The target was 5'-deoxynucleotidase from Bacillota.

Target sequence: MEIKELIHFIGLLEKLKCNTRHSWTTSGRKESVAEHSFMLTVMAYMVKDAFPETDINKVIVMCLLHDFGEAVTGDIPAFEKTKGDEDTEEKAIDGLLKELPDKQKAEMRALFQEMKEMKTPEAKLCKGLDKMEAVLQHNEADISTWLPLEYDLQLNYGEKEVAFSPYLVALREQLNEDSREKIVKEKGVME

Starting minibinder: MSFEEALERLEKKAKKAKKKGEEFTPKSLDEEEYKIIEEYAEELRKEAKEAGMDVEVEVPTPENPTINSLAHARDGIIRIFDFKTGKLRKFKYK

Modelled complex:
Amino acid sequence: MEIKELIHFIGLLEKLKCNTRHSWTTSGRKESVAEHSFMLTVMAYMVKDAFPETDINKVIVMCLLHDFGEAVTGDIPAFEKTKGDEDTEEKAIDGLLKELPDKQKAEMRALFQEMKEMKTPEAKLCKGLDKMEAVLQHNEADISTWLPLEYDLQLNYGEKEVAFSPYLVALREQLNEDSREKIVKEKGVME
Amino acid sequence: MSFEEALERLEKKAKKAKKKGEEFTPKSLDEEEYKIIEEYAEELRKEAKEAGMDVEVEVPTPENPTINSLAHARDGIIRIFDFKTGKLRKFKYK
Repeated sequence: MEIKELIHFIGLLEKLKCNTRHSWTTSGRKESVAEHSFMLTVMAYMVKDAFPETDINKVIVMCLLHDFGEAVTGDIPAFEKTKGDEDTEEKAIDGLLKELPDKQKAEMRALFQEMKEMKTPEAKLCKGLDKMEAVLQHNEADISTWLPLEYDLQLNYGEKEVAFSPYLVALREQLNEDSREKIVKEKGVME
Repeated sequence: MSFEEALERLEKKAKKAKKKGEEFTPKSLDEEEYKIIEEYAEELRKEAKEAGMDVEVEVPTPENPTINSLAHARDGIIRIFDFKTGKLRKFKYK
């Protein structure tokens, strides 16, 4: 990869640091897309011994790359939500990948296709951890940041995606217990 | 029937199942209950979209009966039905 191509592409990805998610840090600010992806890759590394038959290095790369499309959606605000969020993200990823040299483009396109298909253990683990990181971060945030709809979402989030792995099922069950304890502690029971 | 009323009905059904020594799980739901839950899930999907949130809404269905809870946060009241305990709990939010 040529030096100028590297600098250009990293410049496109800078938006991952700027764009925020509906999730808060304990300092009270919204987390960036980049911070979510960093914590997700850390989680993938830390669980490697629970997945000895899985290519964990590939999972770490998938986790790192999975939200790259969000670098583009911040630059094209009225773009189109014609057929739902999947179509919009797919177009954003395609636009980003066309900026790459052929070798990197082909490599990343194959990874994004594998993640979309959700058939390999690596893709399933990436998706399951992604859902669990979101729940974990909501548990860290002050409960005052939760929208009403998030009380439902928090308790059910990621159940389908973790079902393939007893380890991830146990992780989700513990995070759910923590969410229920947070609600009881912060809201109290009605009489 | 409202979603709130469906949750109250689920608690009653769970109590009856417990008295009979039977399990109460998402597979115990009847067609009307599934329909009301799916309609509520569609409300949540619309609210998430309007809030600019990129989230998937998961609820009990015949194809995915492993979800362990249903929650409803409206009009200052949080309702949580837990299939593991068969209990409906209510909370106020700040």

All structures and effects on binding were computed predictions, not measurements.

The first candidate put tryptophan in place of the binder's Glu56, leucine in place of both Glu58 and Thr66, and aspartate in place of Lys94. In these loops, Glu56 had formed a salt bridge with target Lys131, Glu58 had hydrogen-bonded to the target backbone from Gly158 to Lys160, Thr66 had hydrogen-bonded to target Glu159, and Lys94 had made little contact. Built from the starting design, this variant was predicted to be much the weaker binder. It had no reliable pose, perhaps because hydrophobic side chains could not replace the polar bonds.

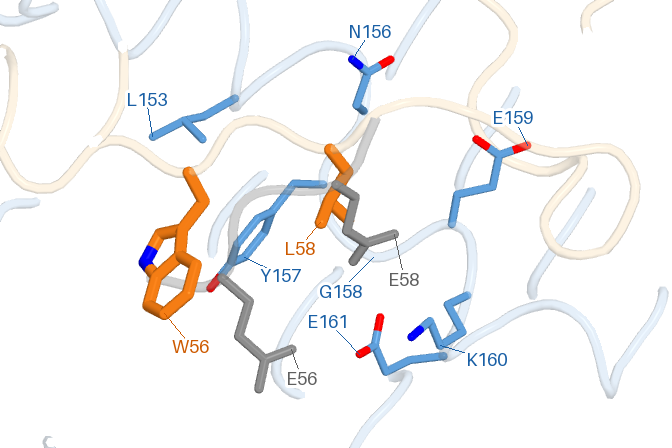
Leucine in place of Glu58 and tryptophan in place of Glu56, overlaid on the earlier pose near target Gly158 to Glu161, with old side chains gray, new ones orange and target residues blue. These views use one predicted model apiece and draw its polar contacts as dashes; some don't hold up in repeat predictions, and the text doesn't count them.

Next came aspartate in place of Ala71, a first-strand residue that had rested against target Asp152. With it, the binder likely ranked far below the incumbent, still the starting design, in predicted binding. No dependable pose emerged; repulsion between neighboring carboxylates was a plausible cause.

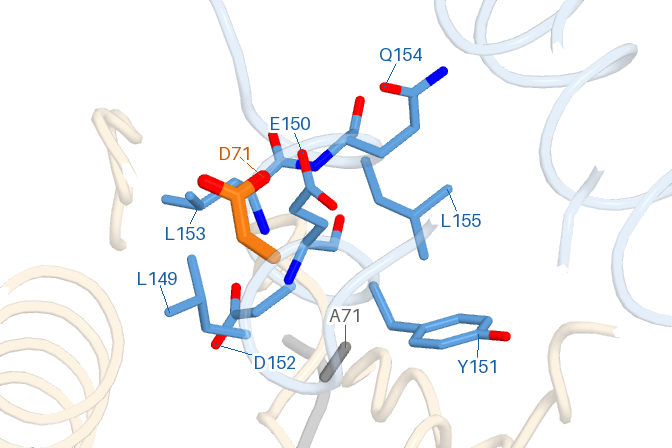
Aspartate in place of Ala71, overlaid on the earlier pose near target Tyr151 and Asp152.

Leucine in place of Ala71 altered the same contact with target Asp152. In this binder, the change reduced predicted binding. Its placement was uncertain, but leucine may have been too bulky for the site.

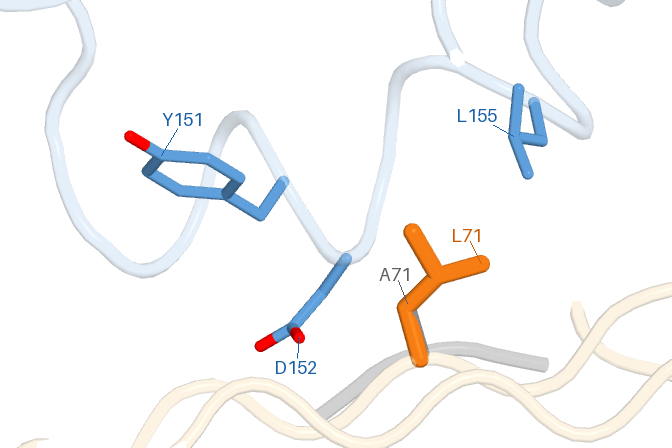
Leucine in place of Ala71, with target Tyr151, Asp152 and Leu155.

One candidate combined tyrosine in place of Glu58, histidine in place of Ser69, asparagine in place of Ala71 and methionine in place of Tyr93. Their target partners had included Lys160, Asn156, Asp152 and Pro148, respectively. On this prediction, the set would leave binding about the same. Each position kept that partner, and Asn71 hydrogen-bonded to the backbone of target Asp152. Binder Arg74 gained a salt bridge while binder Glu56 lost one, so gains and losses may have cancelled.

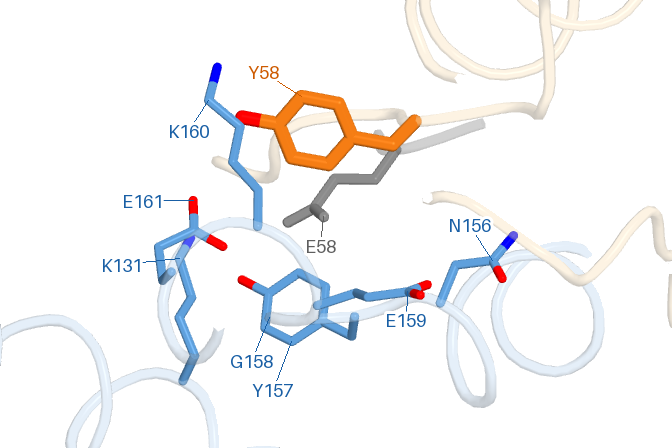
Tyrosine in place of Glu58, with target Lys131 and Asn156 to Glu161.

Another put phenylalanine in place of both Ala48 and Ile78, methionine in place of Phe91 and tryptophan in place of Tyr93. Ala48 had grazed target Leu149, while the others had covered target Pro148, Tyr151, Ile183, Val184, Lys187 and Val189. Made from the incumbent, the variant was by far the weaker binder in the prediction. It could not be placed confidently. Crowding was possible, but no single change could be blamed.

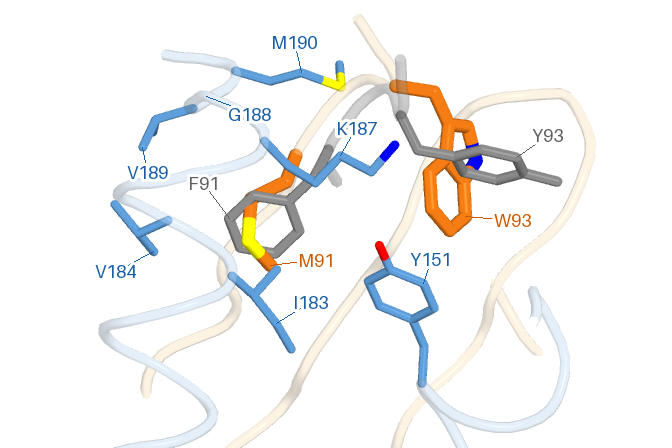
Methionine in place of Phe91 and tryptophan in place of Tyr93, with target Tyr151, Ile183, Val184 and Lys187.

Glutamate went in place of Arg89, a third-strand residue that had only brushed target Val184 and Val189. With this change, the design likely ranked above the incumbent in predicted binding. Glu89 formed a salt bridge with target Arg180, suggesting that the reversed charge suited this spot. Elsewhere, binder Arg74 paired with target Asp152, while binder Thr66 and Lys90 lost hydrogen bonds. This candidate became the incumbent.

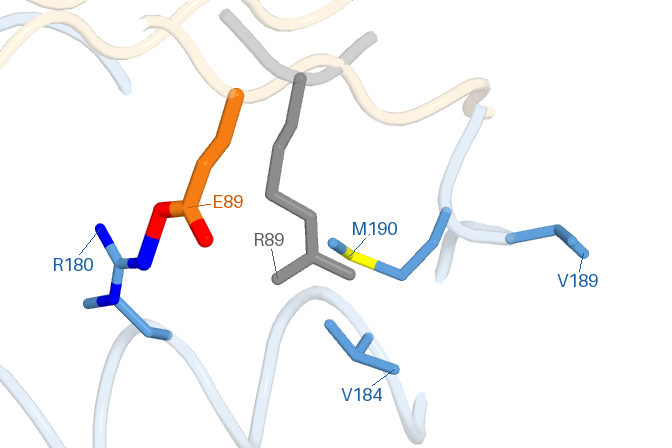
Glutamate in place of Arg89, with target Arg180, Val184 and Val189.

Aspartate in place of Glu58 shortened a side chain that had lain against target Lys160, near the like charge of target Glu161. In this binder, it did not appreciably alter predicted binding. Asp58 made a salt bridge with that lysine, but the nearby acid remained and may have limited the benefit. The change was not kept.

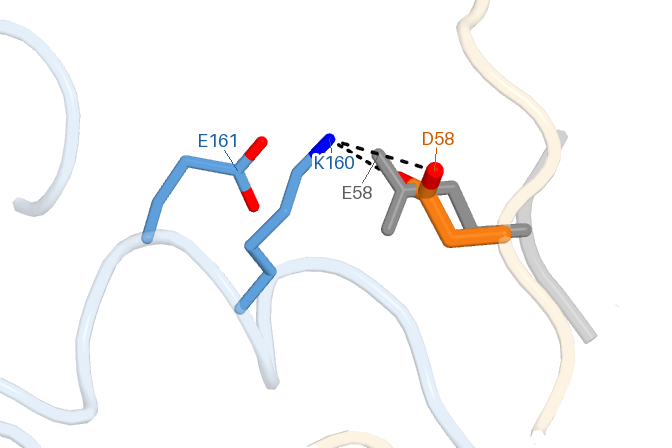
Aspartate in place of Glu58, with target Lys160 and Glu161.

Tyrosine was tried in place of Glu56, which had paired with target Lys127 and Lys131 while sitting near target Glu161. As modelled, it would make binding essentially no different. Tyr56 only skimmed target Leu153. Relief of repulsion and new contacts elsewhere may have offset the lost salt bridges, and the incumbent stayed.

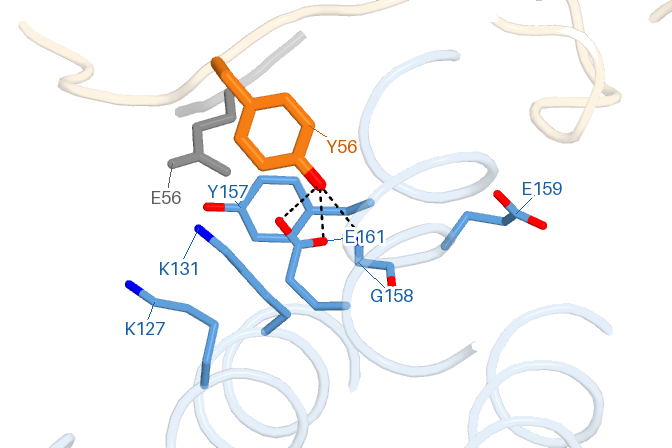
Tyrosine in place of Glu56, with target Lys127, Lys131 and Glu161.

Valine in place of Phe91 altered a third-strand contact with target Val184. The variant, built from the incumbent, was predicted to be the weaker binder. Val91 still met the same residue, so the contacts did not readily explain the decline.

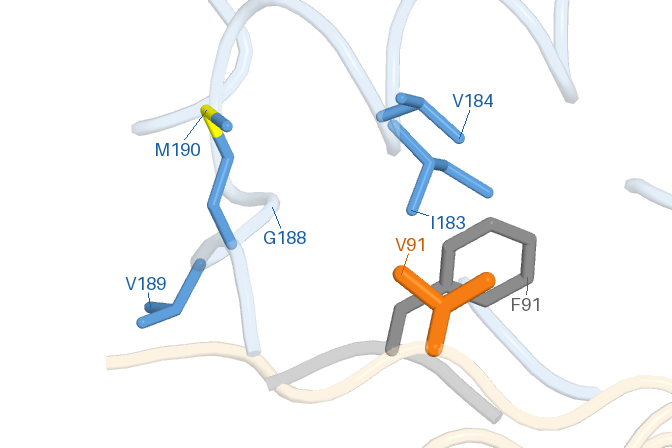
Valine in place of Phe91, with target Ile183, Val184 and Val189.

Glycine in place of Phe91 removed the side chain that had met target Val184. With glycine, the design likely ranked below the incumbent in computed binding. Gly91 scarcely reached target Val189 and Met190, and binder Arg74 lost its salt bridge, though binder Asp82 gained one. Reduced packing or a looser strand may have been responsible.

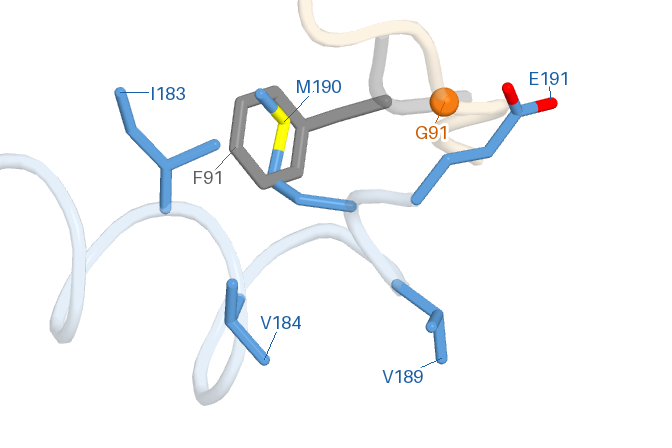
Glycine in place of Phe91, with target Val184, Val189 and Met190.

The next candidate had asparagine in place of Lys49, lysine in place of Met53, proline in place of Thr66 and phenylalanine in place of His72. Met53, in a loop, had nestled against target His22, Leu149 and Glu150; the others had made only glancing contact. In this binder, the combination sharply reduced predicted binding. No trustworthy pose remained. Burying a charge at position 53 or constraining a loop with proline could have contributed, though neither was isolated.

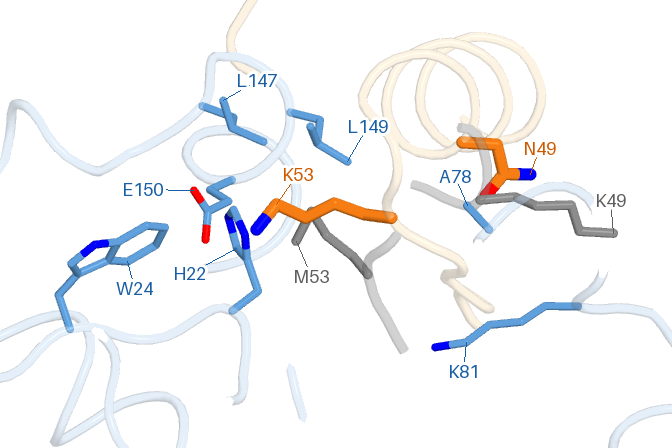
Lysine in place of Met53 and asparagine in place of Lys49, overlaid on the earlier pose near target His22, Ala78, Leu149 and Glu150.

Valine went in place of Ala51, on the second helix, just within reach of target Leu147. On this prediction, it would leave binding much as it was. Val51 packed against that leucine, apparently too small a gain to matter, and was not retained.

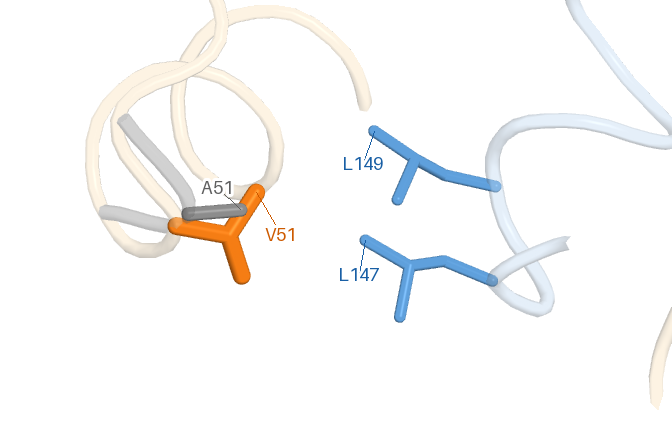
Valine in place of Ala51, with target Leu147 and Leu149.

Glutamate in place of Met53 changed only the residue lying against target His22, Leu149 and Glu150. Derived from the incumbent, this variant was expected to be a far weaker binder. It lacked a reliable pose. A carboxylate probably fitted poorly between a hydrophobic leucine and another acid.

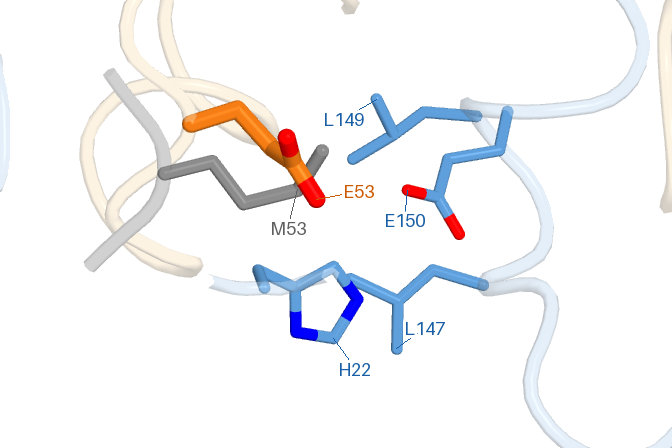
Glutamate in place of Met53, with target His22, Leu147, Leu149 and Glu150.

Another candidate carried aspartate in place of Glu58, threonine in place of Ile67, tyrosine in place of Ile80 and histidine in place of Phe91. Glu58 had touched target Asn156 and Lys160, Ile67 target Glu159 and Lys160, Ile80 target Leu155, and Phe91 target Val184. With these changes, the design likely ranked far above the incumbent in predicted binding.

On the second strand, Tyr80 kept the contact with target Leu155, reached target Asn176 and Arg180, and hydrogen-bonded to target Arg172. Asp58 formed a salt bridge with target Lys160, Thr67 lay against target Glu159, and His91 made little contact. Tyrosine's longer reach and hydroxyl offered a plausible explanation, since Asp58 alone had been neutral, but its contribution was not isolated. All four changes passed into the new incumbent.

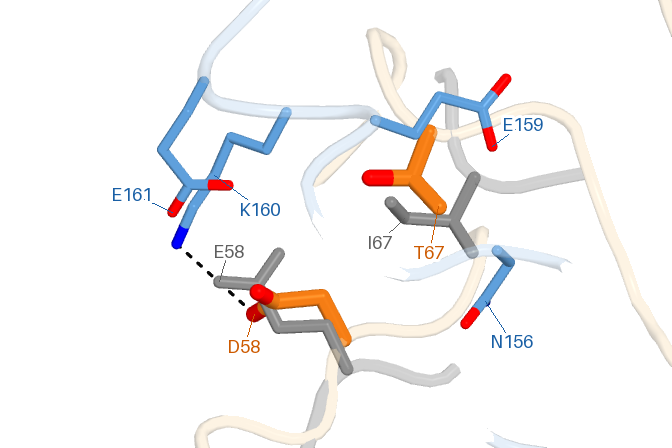
Aspartate in place of Glu58 and threonine in place of Ile67, with target Asn156, Glu159, Lys160 and Glu161.

Then came methionine in place of Glu56, tryptophan in place of Thr66, tyrosine in place of Ile78 and leucine in place of Tyr93. Glu56 had paired with target Lys131, Thr66 had met target Ala163, and Ile78 and Tyr93 together had covered target Tyr151, Arg180, Ile183 and Lys187. In this binder, the set greatly reduced predicted binding. With no dependable pose, a lost salt bridge and disturbed packing were only possible causes.

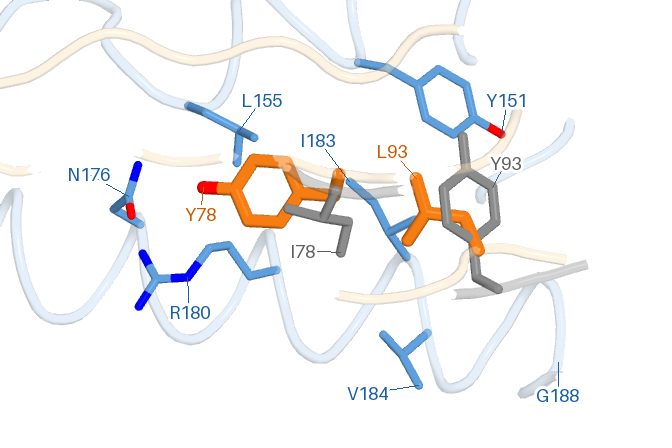
Leucine in place of Tyr93 and tyrosine in place of Ile78, overlaid on the earlier pose near target Tyr151, Arg180 and Ile183.

The best design overall carried Asp58, Thr67, Tyr80, Glu89 and His91, and was predicted to bind far better than the start.

Final sequence: MSFEEALERLEKKAKKAKKKGEEFTPKSLDEEEYKIIEEYAEELRKEAKEAGMDVEVDVPTPENPTTNSLAHARDGIIRYFDFKTGKLEKHKYK

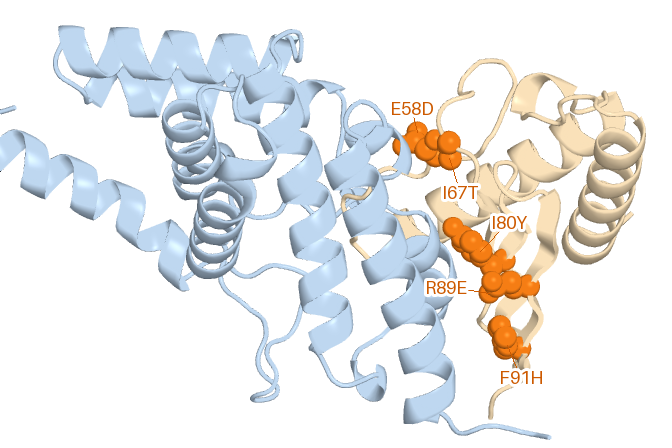
The final complex, with the target pale blue, the binder pale orange and side chains differing from the start as orange spheres.

For this target, the predictions favored an acid at binder position 89, facing target Arg180, the only change that helped alone. They also favored Tyr80 reaching target Leu155 and Arg172, as part of a set with Asp58, Thr67 and His91. The modelled interface further rested on hydrophobic Met53 beside target Leu149, small Ala71, packing by Ile78 and Tyr93 around target Ile183, hydrogen bonds from Ser69, and Arg74 paired with target Asp152. Acids at binder positions 56 and 58 complemented target lysines, although each gave way to tyrosine in a candidate without net loss.

The predictions disfavored charge at binder position 53, aspartate or leucine at 71, and valine or glycine at 91, though histidine was accommodated there alongside other changes. They also went against combinations that traded several polar contacts for hydrophobic ones or enlarged several packing residues at once.